# Designing a minibinder against a Spo0A domain protein

Our target was the sporulation initiation factor Spo0A C-terminal domain-containing protein from Fournierella sp.

Target sequence: MNEQTYEQQLDRMLAELSVSKRLFGYPMLRRAVLLVAERPALIGAVTKELYPLVAAEFGMVPHQVEGAIRRALVSAWEKGDKMVQKVYFDHTISEKRGRPTNSEFIADLAERLRSGRVF

Starting binder: MILEQIKKELKEFGIDIENISEEKLLKRLKKVDFKNLDDFFDYIEIFKIFLKARENKGKLSDEVKEAYEKNAEDFKEEFLEKVEKILKLQ

Computed backbone of the complex, before any changes:
């Protein structure tokens, strides 16, 4: 493990992807990614396990967490640097698919934390 | 019924939308990526949760409490800007 914490690395990646700290979804997305980095199996049970865990921490319900994260990622995708988005999410085929789902965003960022591959 | 709840909640924040039809509001909401009225109501409720974070009525982690406290003004500004954008859409 390098000297940077997962939290520091994640905050840098979110900034590079233009995910705004001003949005309600930022702290929820941040927490969701950290949970999946610690427990990768959660990515296979996003609705049934991941979102309920985040929702309990934030005092809300799972569909509110999904919506807040989705709106934050929509904003980031619209405002963000397309080359950075390519670096994070580019497979030759996937570069033609548009904005990744909440699950795909979370999975990619969590895997980068676990592998130590921050941009 | 959800529209009346939305109108009531926004009025508490000084935002009056009593004259907008449900159809007109929904069209505007979809332009800013809200799926439906329930999605927008959730957005308002999330804002209320953030404003009440200092009352701390549930079990919130220290990280979540810090996020609420540190970002409360930014969240308020973002919320009001988003609502204002929705109200100005044609």

Every structure and binding outcome here was computed rather than measured.

## Helix 3 and its surroundings

We began with I46G in binder helix 3 and E78G in helix 4. What followed was enhanced predicted binding, and this became the running best. I46 had rested against target F24, M60 and Q64, while binder E78 had touched target L23 and formed a salt bridge with R22. The glycines hardly reached these partners, but binder V32 and D33 gained backbone hydrogen bonds to target R71. Perhaps shedding bulk let the binder settle differently.

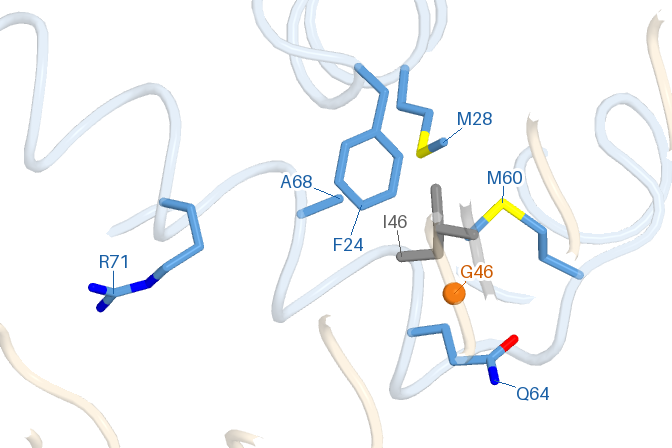
I46G, with the old side chain gray, the new one orange, and target F24, M28, M60, Q64, A68 and R71 blue. Dashes in these pictures mark polar contacts in a single prediction; the text follows the consensus of the predictions, so the two can differ.

Next came V32A in helix 2 and I49A in helix 3. The predicted consequence for complex formation was little difference, so neither was kept. A32 retained the backbone bond to target R71. A49 mostly lost touch with target M60, but binder F50 picked up that contact, possibly compensating.

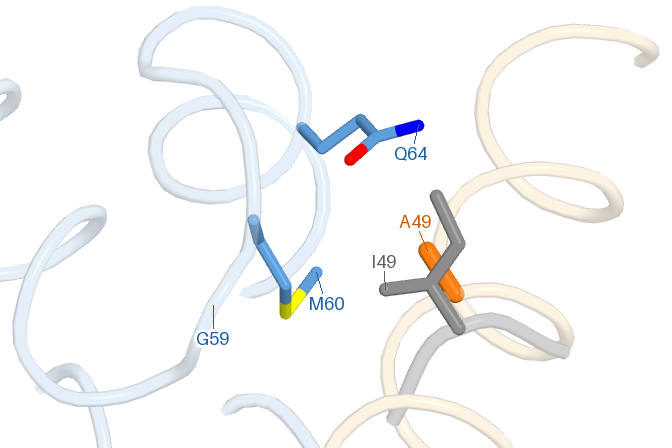
I49A beside target G59, M60 and Q64.

For D33G, in the loop before helix 3, plus E45M in that helix, the outcome was a large loss in modelled engagement, and both were dropped. G33 kept a backbone bond to target R70 but lost another to R71, along with the salt bridge to R99. Position 45 only grazed target Q64 either way. This pair alone could not tell us which mutation was responsible.

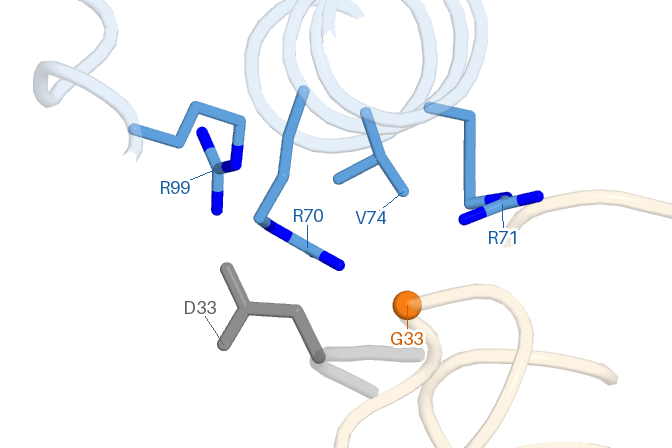
D33G among target R70, R71, V74 and R99.

With F50H in helix 3 and F79V in helix 4, predicted binding strength shrank sharply, and no reliable complex emerged. F50 had nestled among target F24, P27, M28 and F58, whereas F79 only brushed R22 and F24. Polar histidine plausibly suited that greasy patch poorly.

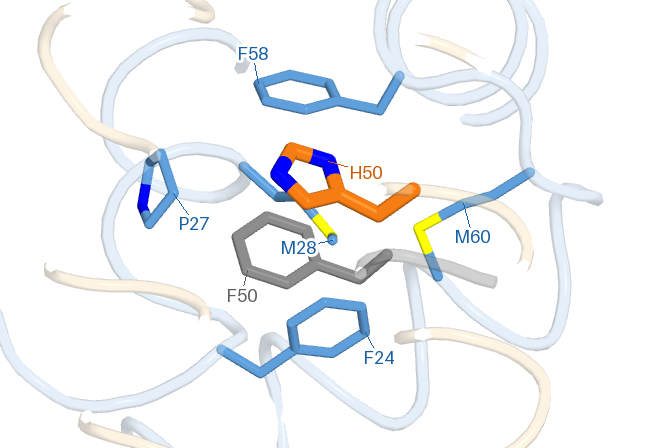
F50H with target F24, P27, M28, F58 and M60.

Combining E45M and A53H in helix 3 with K85E in helix 4 seemed to hurt computed binding badly. H53 gained a hydrogen bond to the target's G59 backbone, but M45 had no lasting partner and position 85 lost its salt bridge to target E78. The backbone bonds from binder V32 and D33 to target R71 also vanished. E45M had now featured in two large losses, though its contacts offered no explanation.

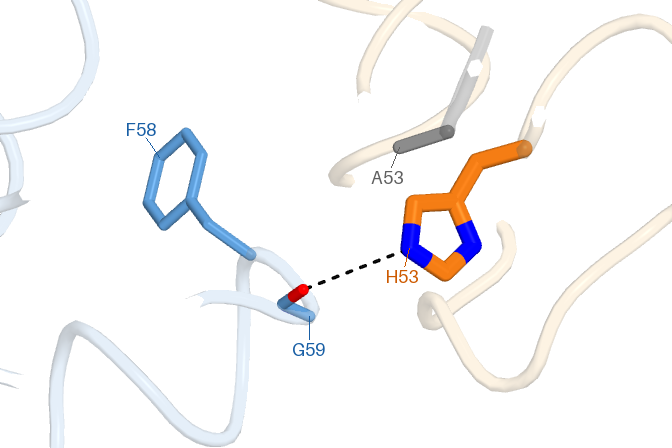
A53H near target F58 and G59.

## Helix 4 and the target's basic residues

Against the running best, D33G, A53H and K82D together won on predicted binding, and all three were carried forward. In helix 4, K82 had hydrogen-bonded to target S75 but sat near the positive K79. D82 instead formed a salt bridge with target R71, which binder I86 now touched too. Better charge matching may explain the gain, since G33 again lost its salt bridge and H53 made no lasting contact.

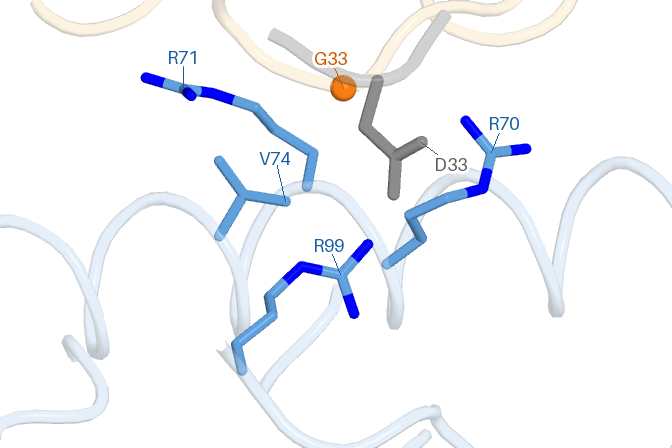
D33G in this variant, with target R70, R71, V74 and R99.

The binder then received R54L in helix 3 and F75Y in helix 4. Predicted binding was enhanced, and both stayed. Position 54 had no stable target contact before or after. Y75 lay against target R22, L23, F24 and P27, just as F75 had. Tyrosine kept the ring and added a hydroxyl, but the contacts did not explain the improvement.

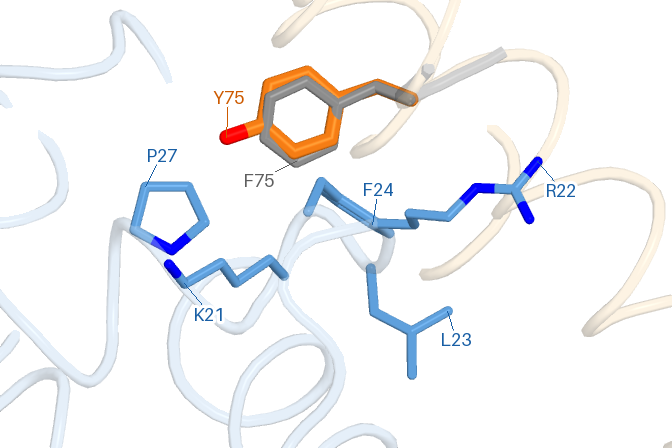
F75Y alongside target K21, R22, L23, F24 and P27.

What about G58A in helix 3 with K85E? The consequence was a predicted gain in complex formation, giving a new running best. K85 had no steady partner by now, whereas E85 formed a salt bridge with target K79, despite the target's negative E78 nearby. That different setting may be why K85E fared better this time. A58 made no lasting contact, although alanine may have steadied the helix.

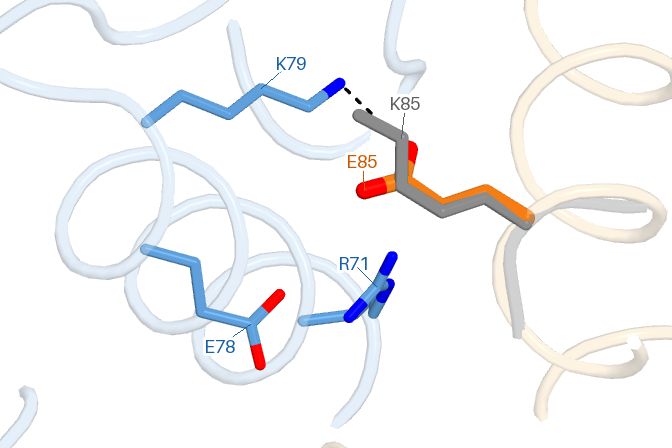
K85E facing target R71, E78 and K79.

## The surface around target F24 and Q64

The outcome of Y43E in helix 3 with the reversal Y75F was a large loss in predicted engagement, and the binder could not be placed reliably. Y43 had lain against target F24, A68 and R71. Since earlier designs had docked with F75, the likelier cause was trading the broad ring at 43 for a charge beside hydrophobic residues.

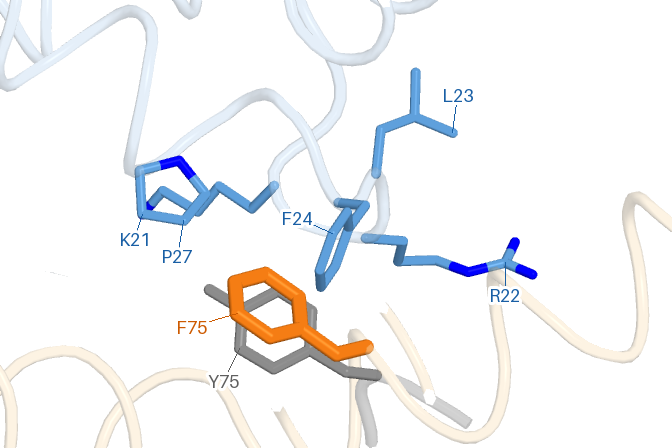
Y75F with target K21, R22, L23, F24 and P27.

For the variant with G46N and F79M, expected binding strength fell. N46 contacted target F24 and M60 and even hydrogen-bonded to Q64, while M79 remained marginal. However, binder D42 came away from target H63, and binder I49 from target M60. A side chain at 46 may have gained its contacts at its neighbours' expense.

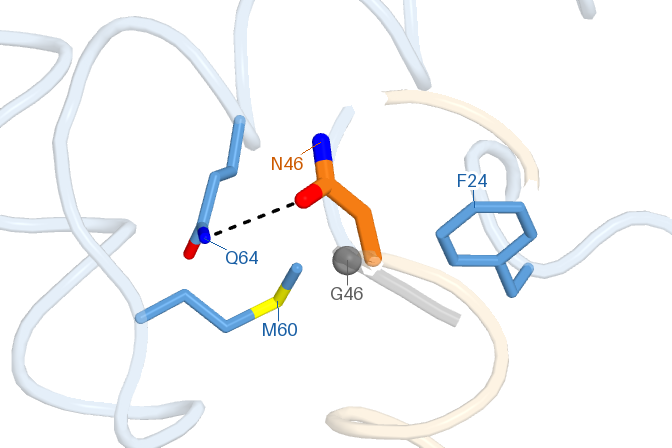
G46N beside target F24, M60 and Q64.

D42Q with E45N, both in helix 3, seemed neutral for predicted binding, and the running best stood. Q42 stayed against target H63 and added a hydrogen bond to Q64, which position 45 still only skimmed. These two negative charges appeared dispensable, and the extra bond brought no evident benefit.

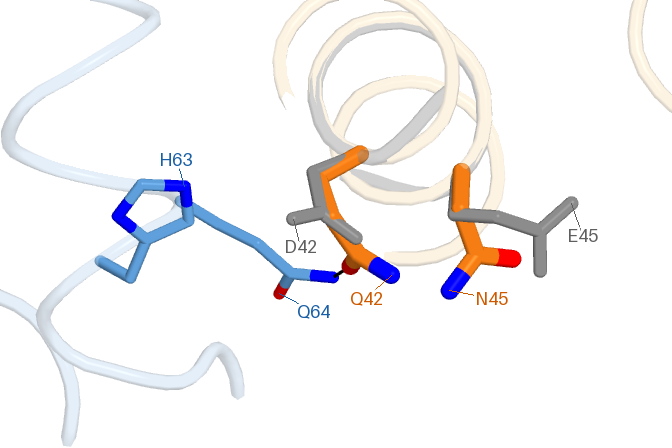
D42Q and E45N near target H63 and Q64.

## The charged rim and the aromatic centre

Against the running best, D39R in helix 3 with E77I in helix 4 lost heavily on modelled binding. Each removed a salt bridge, D39's to target R70 and E77's to target R22. R39 lay against target H63 instead, and binder G33 lost its backbone bond to R70. Acidic partners for these arginines probably mattered, though their contributions could not be separated.

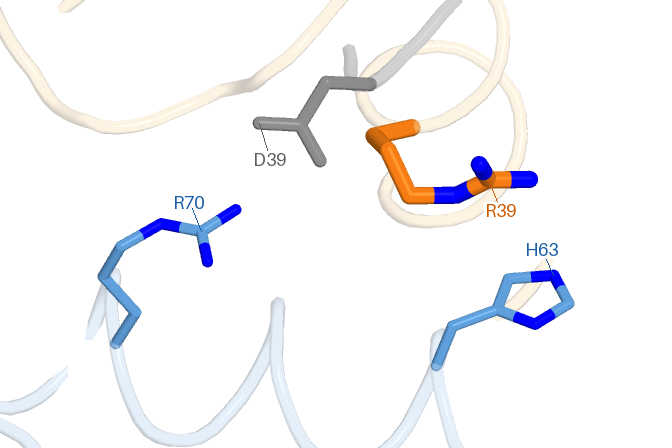
D39R with target H63 and R70.

Another variant carried D42N and F47R in helix 3, plus L89I in the tail. What followed was severely impaired predicted binding, with no trustworthy arrangement of the complex. F47 had leaned on target F24, so a charge in that hydrophobic contact was the natural suspect. Position 42 had already tolerated an amide, and L89 had scarcely reached target E78.

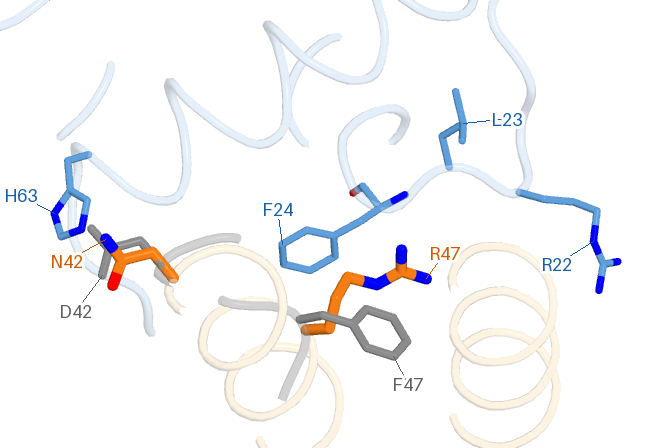
F47R and D42N with target R22, L23, F24 and H63.

For D42K with F50W, the computed consequence for complex formation was a large loss. K42 left target H63, and W50 kept target F24, P27 and F58 but lost M28. The binder shifted, and its residues 32 to 34 lost contacts with target R70 and R71. The larger ring, the reversed charge or both may have displaced it.

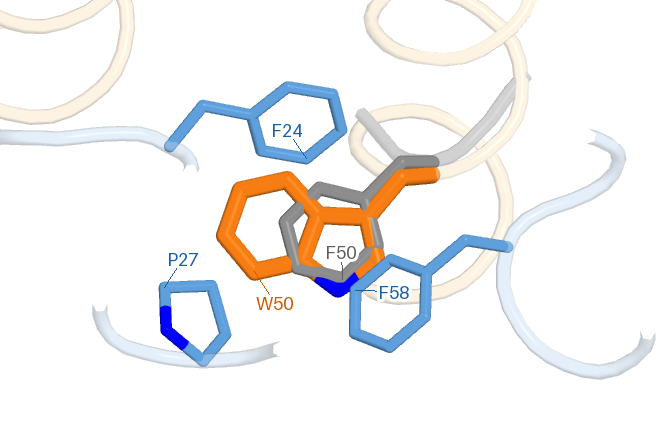
F50W, with the old binder laid onto the new pose, beside target F24, P27 and F58.

The outcome of restoring two starting residues, through G46I and Y75F, was a loss in predicted engagement. F75 kept the same partners, and I46 pressed against target F24, M28, M60 and Q64. Yet binder Y43 lost target F24, and binder F50 lost target P27 and M28. Again, bulk at 46 may have held its neighbours off the surface, though Y75F could have contributed.

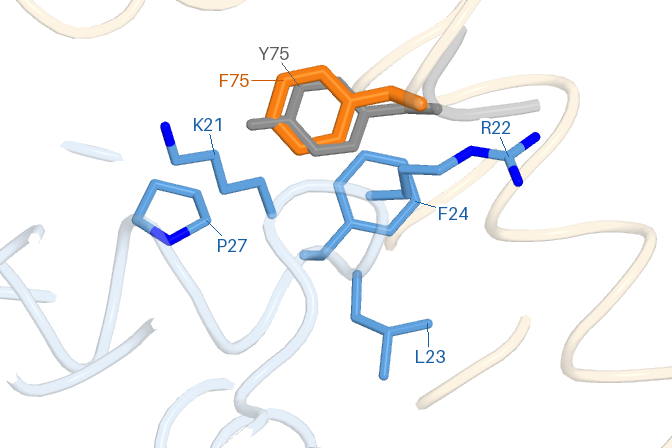
Y75F in this variant, near target K21, R22, L23, F24 and P27.

With F34Y and K35I in the loop and H53R in helix 3, predicted binding strength declined. R53 kept contact with target F58, reached G59 and hydrogen-bonded to the E57 backbone, while I35 removed a positive charge near target R70. But Y34 barely met target R71, where F34 had rested, and binder V32 lost its backbone bond there. Loosening the loop may have outweighed the gains.

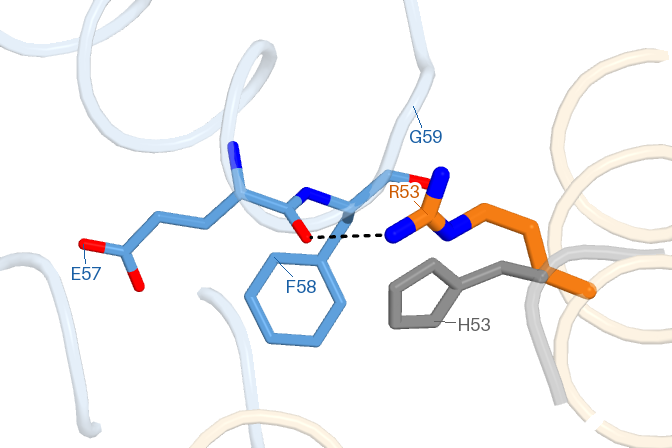
H53R beside target E57, F58 and G59.

## The whole interface

The best design overall was the one reached with G58A and K85E, which also carried D33G, I46G, A53H, R54L, F75Y, E78G and K82D. Its interface was confidently modelled, and it was predicted to bind far better than the starting binder.

Final binder: MILEQIKKELKEFGIDIENISEEKLLKRLKKVGFKNLDDFFDYIEGFKIFLKHLENKAKLSDEVKEAYEKNAEDYKEGFLEDVEEILKLQ

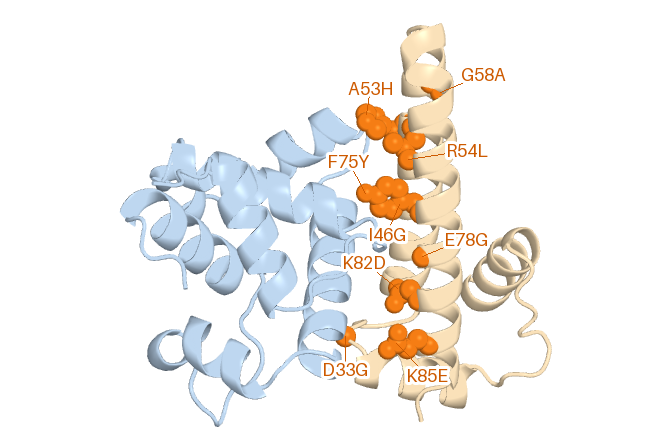
The final complex, with the target pale blue, the binder pale orange and side chains that differ from the start as orange spheres.

So what did this target want? Mutations always came in groups, so the lessons for single positions remain inferences. The predictions favored an aromatic centre, with binder Y43, F47, F50 and Y75 gathered around target F24, and glycine at 46 apparently leaving them room. Around it, they favored acids facing the target's basic residues: binder D39 for R70, E77 and E81 for R22, D82 for R71, and E85 for K79. They also favored keeping binder residues 32 to 34 against target R70 and R71, through backbone bonds and the F34 ring.

The changes to avoid, by these predictions, were charges at binder positions 43 and 47, a more polar or larger ring at 50, bulk at 46, methionine at 45, and stripping the acids from 39 and 77. A new contact at one position had to be weighed against whatever the rest of the interface gave up.